Engineer: How does a small helical protein grip a surface where exposed aromatic rings lie among acidic loops? That is the problem at this site on DNA polymerase III subunit chi from Wohlfahrtiimonas.

The target sequence: MPNVSFYILSSDQFKDYVKVITKLAVKAFEAEHQVLIYSQDAEILKPVDDHLWSFDSERFVPHVWVSSDDEIDESDPVILASFEPAYVRKDLLIQVADQVPDNFAQYQRIIEVMYQTPECLAKGRERFRFYRSQGIEPTTIKL

The starting binder: MLTEEEIIEILAYRLLDRWYEFNKDNPEAIEKYSTEEFREKLLAEFYIVATRELRRILKKLKKQ

Here is the predicted structure of the unmutated complex.
Amino acid sequence: MPNVSFYILSSDQFKDYVKVITKLAVKAFEAEHQVLIYSQDAEILKPVDDHLWSFDSERFVPHVWVSSDDEIDESDPVILASFEPAYVRKDLLIQVADQVPDNFAQYQRIIEVMYQTPECLAKGRERFRFYRSQGIEPTTIKL
Amino acid sequence: MLTEEEIIEILAYRLLDRWYEFNKDNPEAIEKYSTEEFREKLLAEFYIVATRELRRILKKLKKQ
Repeated sequence: MPNVSFYILSSDQFKDYVKVITKLAVKAFEAEHQVLIYSQDAEILKPVDDHLWSFDSERFVPHVWVSSDDEIDESDPVILASFEPAYVRKDLLIQVADQVPDNFAQYQRIIEVMYQTPECLAKGRERFRFYRSQGIEPTTIKL
Repeated sequence: MLTEEEIIEILAYRLLDRWYEFNKDNPEAIEKYSTEEFREKLLAEFYIVATRELRRILKKLKKQ
């Protein structure tokens, strides 16, 4: 079962939400993890994709937003997807979808990101309860 | 007629231009970009990315 961490921002600003998602992906990449960023919402993934281009002035973080399982290359260290990949060898999921993906158990680690909007908090509480129903005790980190 | 290598080079330079457009208003990034060593490092990464992207494109064309 995955190790699950919830990162909870003190901000209610969408731009800060995007920055934290991006920062966590970059830090995981720098730690040599293979990362999938998952959300059904392109309005989240688009700015994350853009921010990965300019996150760090010192380096480019290789990343690709894939549209289907066919496009997944195991050598891409950071993948963004708005669908649940049927087959992926990423050890870290950054979960920013409304619902936990059905294949969540295949990941070694899951990072949840939440910010201070009623909608995000309500959906996040549902996902927190889901993990606990599966026997997982998530760690909470306040930013 | 363009070879696969020539296409990859075109894509890699377009990625470098895209990086510049994303970073041109960040003085720290532009200072790094002014060095040949940094540009060469970026371009090497973009050559790898462009190679992967060309392979994805060709895979889609074969499916159609």

Analyst: It has to cover the rings while accommodating the charges around them. All structures and outcomes here are computed, not measured. Each mutant is compared with the parent, the best design so far.

Engineer: Does Arg52 to Asp, in the binder's third helix, make it a worse binder?

Analyst: Yes, it is predicted to bind far worse. Arg52 hydrogen-bonds to target Ser75 and forms a salt bridge with target Asp76. The mutant has no reliable placement, plausibly because aspartate turns that attraction into repulsion.

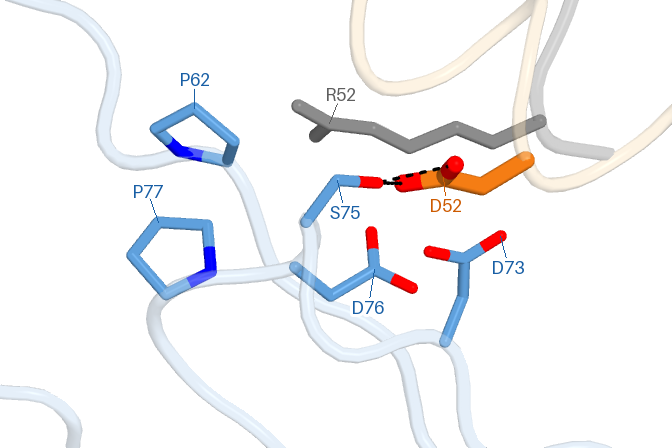
Arg52 to Asp near target Ser75 and Asp76, with the old side chain gray, the new one orange and target residues blue. Each close-up shows one of several predicted models, with close polar atoms joined by dashes; the text counts only contacts that most of the models share.

Engineer: What happens to binding with Phe22 to Trp, in the first helix?

Analyst: It likely falls sharply. Phe22 rests against target Asp50 and Trp53. The larger indole may not fit there, though without a dependable model of the complex that remains an inference.

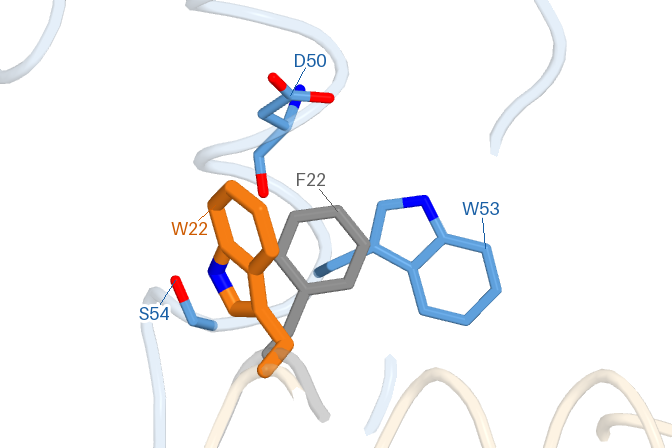
Phe22 to Trp, overlaid on the parent's pose, beside target Asp50 and Trp53.

Engineer: Would Asn23 to Asp, Ala29 to Gly and Arg52 to Lys together disrupt binding?

Analyst: Yes, severely, the prediction says. In the parent, Asn23 hydrogen-bonds to the backbone of target Trp53, and second-helix Ala29 touches target Ser57. Aspartate loses the amide donor, glycine can loosen a helix, and lysine shortens the reach of position 52. The mutant's position is uncertain, and no single mutation can be blamed.

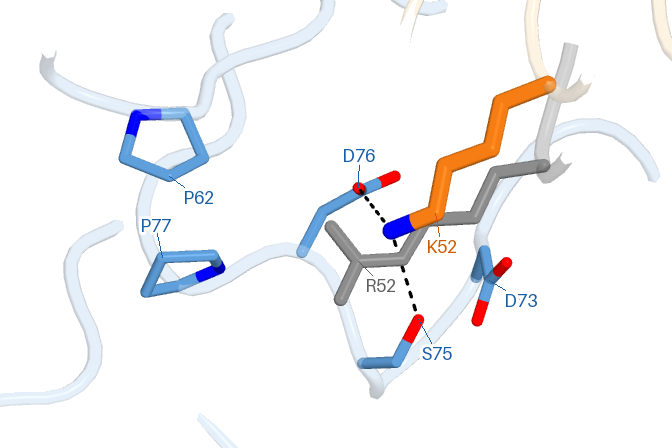
Arg52 to Lys near target Ser75 and Asp76.

Engineer: Does the Phe46 to Asn mutant, changed in the third helix, hold on as well as the parent?

Analyst: No, its predicted hold is much weaker. Phe46 lies against target Trp53 and Phe60. The mutant does not dock convincingly, and a small polar amide is probably poor cover for those rings.

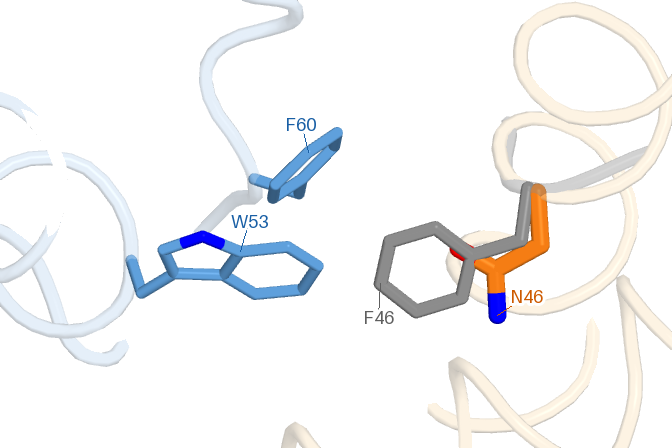
Phe46 to Asn, overlaid on the parent's pose, beside target Trp53 and Phe60.

Engineer: Is the binder worse after Ile48 to Pro, in the same helix?

Analyst: No, it is predicted to bind better, and this becomes the parent. Neither residue keeps contact with the target, but binder Glu45 gains a hydrogen bond to the backbone of target Phe60. Proline interrupts helical hydrogen bonding and may let the helix settle differently, though the contacts do not establish that.

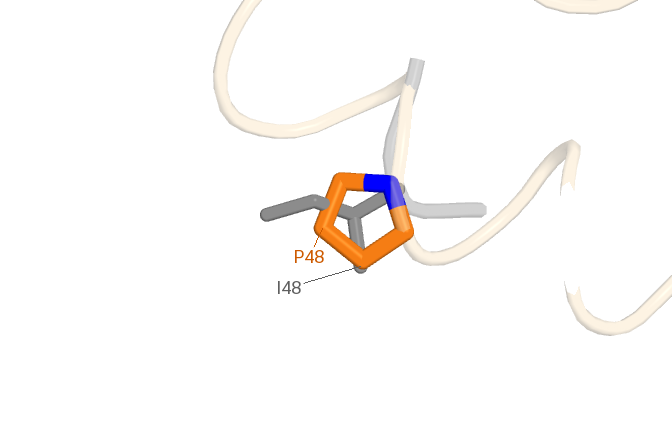
Ile48 to Pro, with no target residue close enough to draw.

Engineer: What does Arg18 to Lys, in the first helix, do to binding?

Analyst: It likely stays put, so the parent stands. Both long side chains lie against target Trp53, suggesting that the guanidinium is dispensable here. Binder Trp19 loses a contact with target Phe60 at no evident cost.

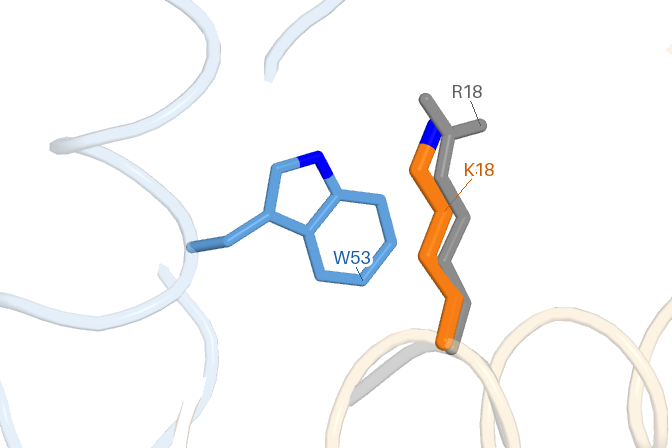
Arg18 to Lys beside target Trp53.

Engineer: Would Arg56 to His, in the third helix, disrupt binding?

Analyst: Yes, a large loss is predicted. Arg56 touches target Val64, hydrogen-bonds to the backbone of target Glu71 and pairs with target Asp76. Short, mostly neutral histidine probably cannot do all that, and no trustworthy complex emerges.

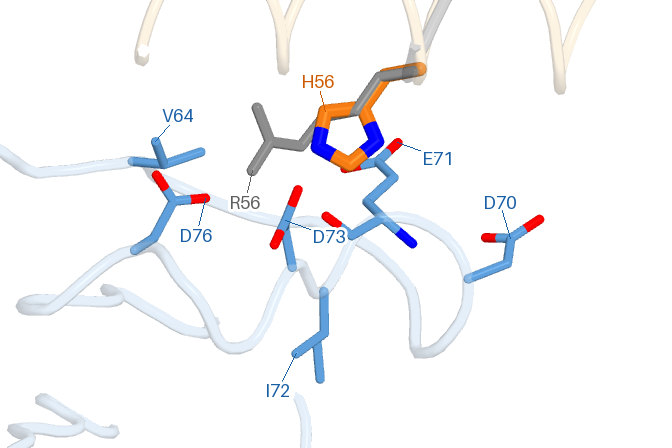
Arg56 to His near target Val64, Glu71 and Asp76.

Engineer: With Arg18 to Pro, Arg52 to Tyr and Lys63 to Phe, does the binder hold on as well?

Analyst: No, it is expected to hold far less well. The mutations remove the charges that pair with target Asp76 and, near the binder's end, target Asp70. Proline may also distort the first helix beside target Trp53. The docking is unresolved, and their effects cannot be separated.

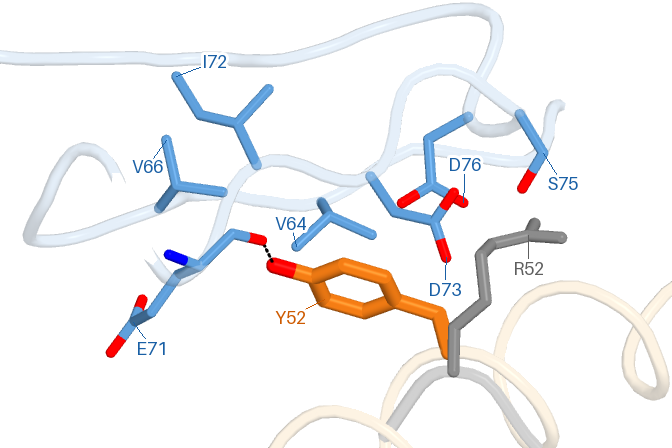
Arg52 to Tyr near target Asp73, Ser75 and Asp76.

Engineer: Do Arg18 to Leu, Phe22 to Ala and Leu42 to Ile make a worse binder?

Analyst: Yes, far worse in the model. Leu18 still touches target Trp53, and third-helix Ile42 still touches target Arg59. Ala22 keeps target Trp53 but loses target Asp50. Removing the ring is a plausible cause, although all three changed together.

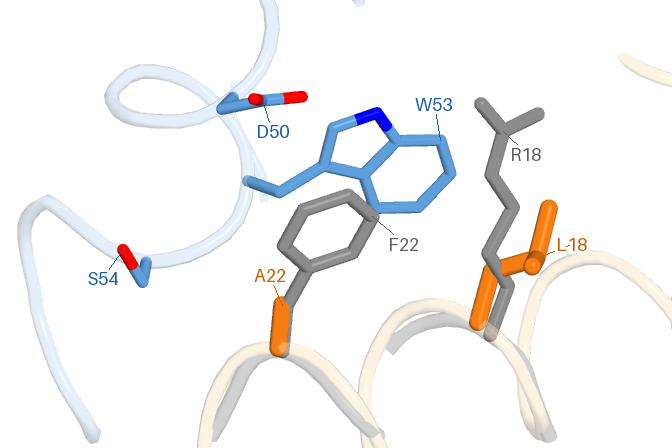
Phe22 to Ala and Arg18 to Leu near target Asp50 and Trp53.

Engineer: How does binding respond to Lys32 to Asn, in the second helix?

Analyst: It likely goes up, and this mutant becomes the parent. A salt bridge with target Glu58 gives way to a hydrogen bond with the backbone of target Ser57. Binder Trp19 also gains one to the backbone of target Arg59. These bonds may locate the loop more precisely than a flexible lysine does.

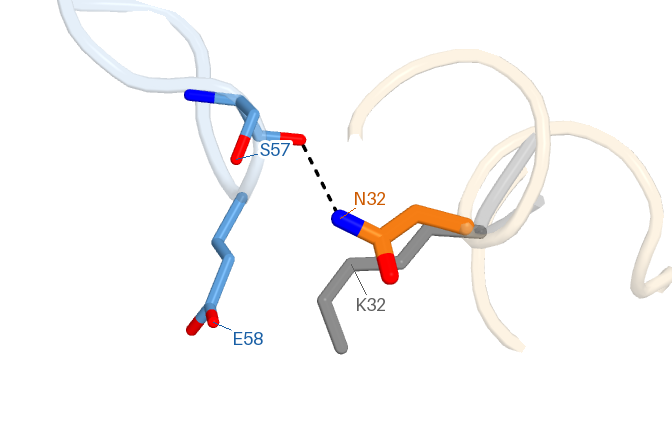
Lys32 to Asn beside target Ser57 and Glu58.

Engineer: Would Arg52 to Gly disrupt binding?

Analyst: Yes, badly, by prediction. The backbones of binder Gly52 and Pro48 hydrogen-bond to target Ser75, but the salt bridge to target Asp76 is gone. Binder Phe46 also leaves target Trp53, and binder Lys60 loses target Glu71. The new contacts apparently cannot compensate.

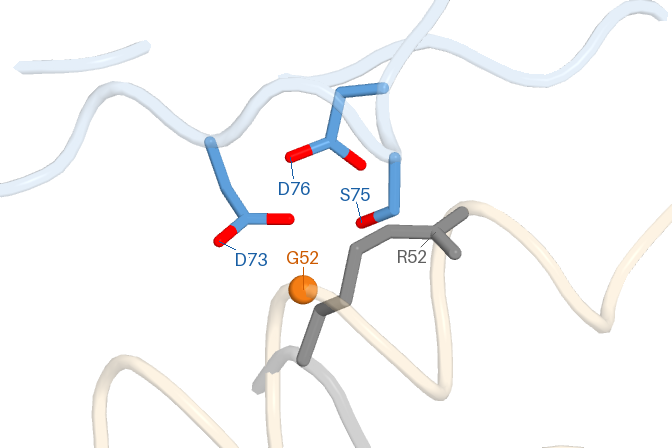
Arg52 to Gly near target Asp73, Ser75 and Asp76.

Engineer: Does a mutant with Phe22 to Ile, Glu45 to Leu and Arg52 to Leu keep its hold?

Analyst: No, its modelled hold is much poorer. Ile22 loses target Asp50, Leu45 trades the backbone bond to target Phe60 for packing, and Leu52 touches target Asp76 without a salt bridge. Nonpolar contact seems a poor substitute for these polar interactions, though no mutation is isolated.

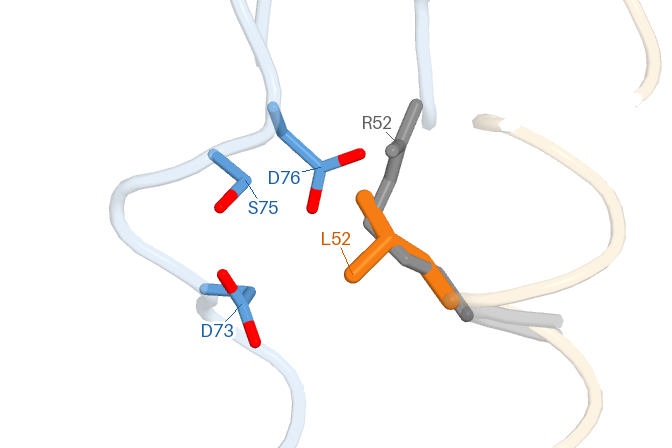
Arg52 to Leu near target Asp73, Ser75 and Asp76.

Engineer: Is the binder worse with Arg18 to Lys, Arg52 to Trp and Leu54 to Tyr?

Analyst: Yes, it is predicted to be far worse, with no settled binding position. Lys18 alone was tolerated earlier, and third-helix Leu54 has no lasting target contact. That makes the lost charge at 52 the leading suspect, without proving it.

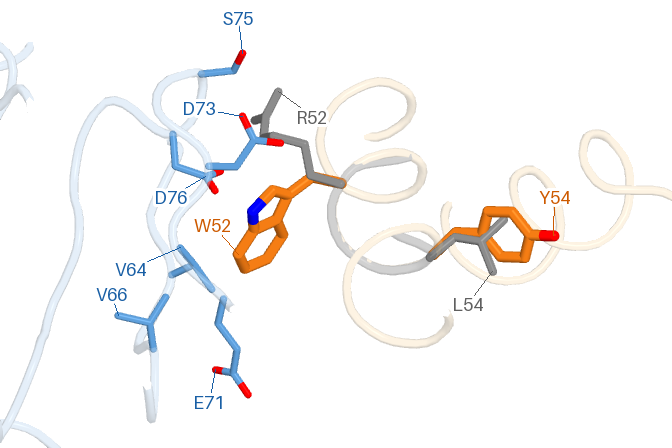
Arg52 to Trp and Leu54 to Tyr, overlaid on the parent's pose, near target Asp73, Ser75 and Asp76.

Engineer: What happens to binding with Phe22 to His?

Analyst: It likely stays level, and the parent is kept. Histidine preserves the packing on target Asp50 and Trp53 and adds a hydrogen bond to that aspartate. Given the tryptophan result, a modest ring size may matter more than polarity.

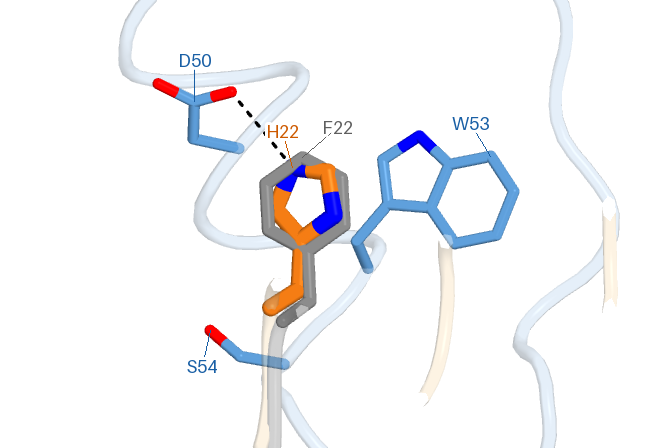
Phe22 to His beside target Asp50 and Trp53.

Engineer: Would Arg18 to Lys disrupt binding in the present parent?

Analyst: No, predicted binding looks undisturbed. Lysine again takes arginine's place against target Trp53. It brings no advantage, so Arg18 stays.

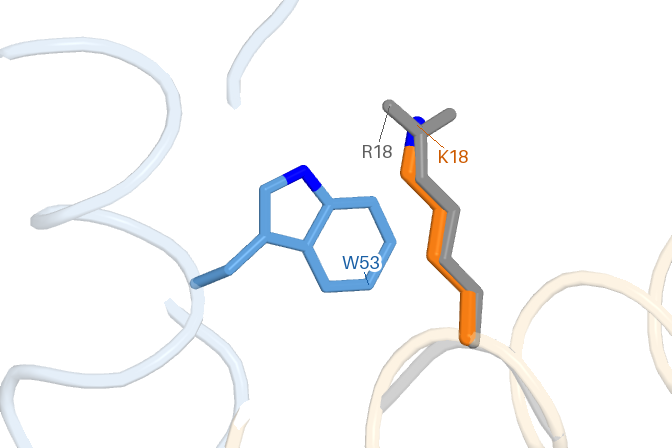
Arg18 to Lys against target Trp53.

Engineer: Does the Asn23 to Thr mutant hold on as well as before?

Analyst: No, it is computed to hold far less well. Threonine still touches target Ser54 but loses the hydrogen bond to the backbone of target Trp53. Its hydroxyl probably cannot reach where the amide does.

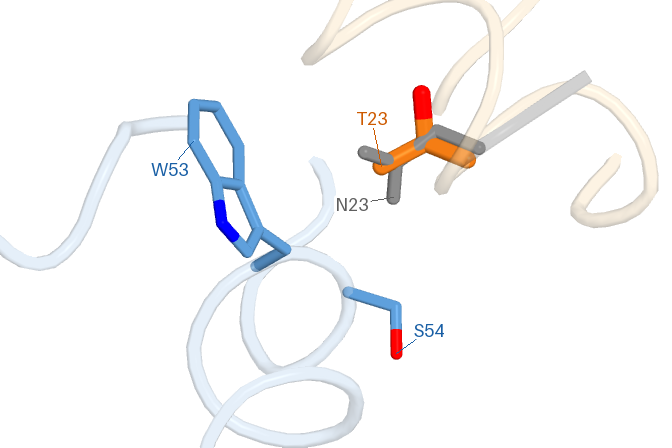
Asn23 to Thr beside target Trp53 and Ser54.

Engineer: Does Phe46 to Ile make a worse binder?

Analyst: No, predicted binding is about the same, and the parent stands. Isoleucine loses target Trp53 but keeps target Phe60, while binder Glu45 and Val49 gain packing along the target's loop. Set beside the asparagine result, this suggests that position 46 needs hydrophobic bulk but can do without a ring.

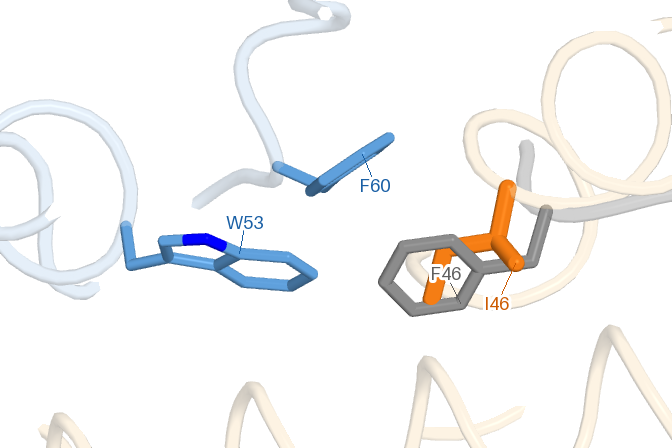
Phe46 to Ile near target Trp53 and Phe60.

Engineer: What happens with Phe46 to Ile, Val49 to Gln and Arg55 to His, all in the third helix?

Analyst: Binding likely goes up, and all three are kept. Val49 only grazes target Phe60, whereas glutamine packs against it and hydrogen-bonds to the backbone of target His63. His55 gives up a salt bridge with target Asp73. Since Ile46 alone was neutral, Gln49 is a plausible source of the gain, but it is not isolated.

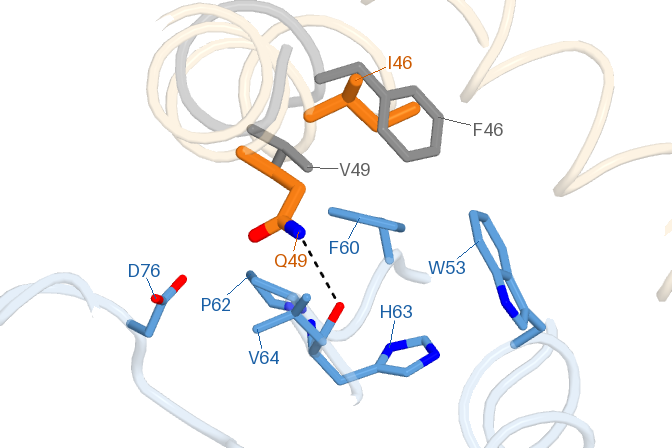
Val49 to Gln and Phe46 to Ile near target Trp53, Phe60 and His63.

Engineer: Which design comes out best overall?

Analyst: That last mutant, carrying Pro48, Asn32, Ile46, Gln49 and His55. It is predicted to bind far better than the start, with a confidently modelled interface.

Its sequence: MLTEEEIIEILAYRLLDRWYEFNKDNPEAIENYSTEEFREKLLAEIYPQATRELHRILKKLKKQ

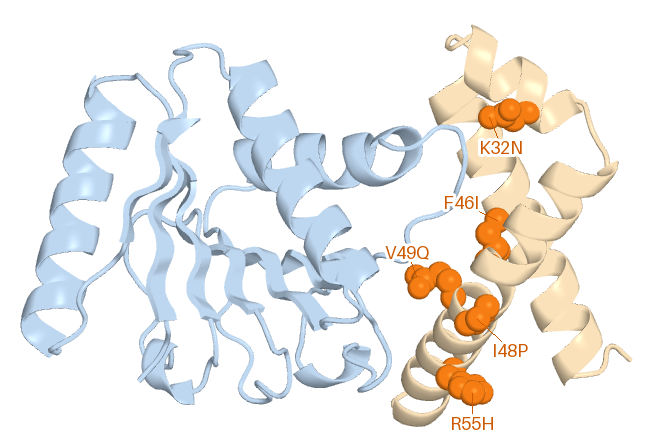
The final complex, with the target pale blue, the binder pale orange and the side chains that differ from the start as orange spheres.

Engineer: So what does this target want from a binder?

Analyst: The predictions favor covering target Trp53 with binder Leu15, Trp19, a long side chain at 18 and a modest ring at 22, and covering target Phe60 with hydrophobic residues at 42 and 46. They favor hydrogen bonds to the target's backbone, which the best design makes through Trp19, Asn23, Asn32, Glu45 and Gln49. The acidic patch suits arginines at binder positions 52 and 56, both reaching target Asp76, with lysines at 60 and 63 facing target Glu71 and Asp70.

Not every salt bridge is needed, since those from binder positions 32 and 55 disappear in improved mutants. The predictions argue against replacing Arg52 or Arg56, enlarging the ring at 22, shortening Asn23, or putting a small polar residue at 46.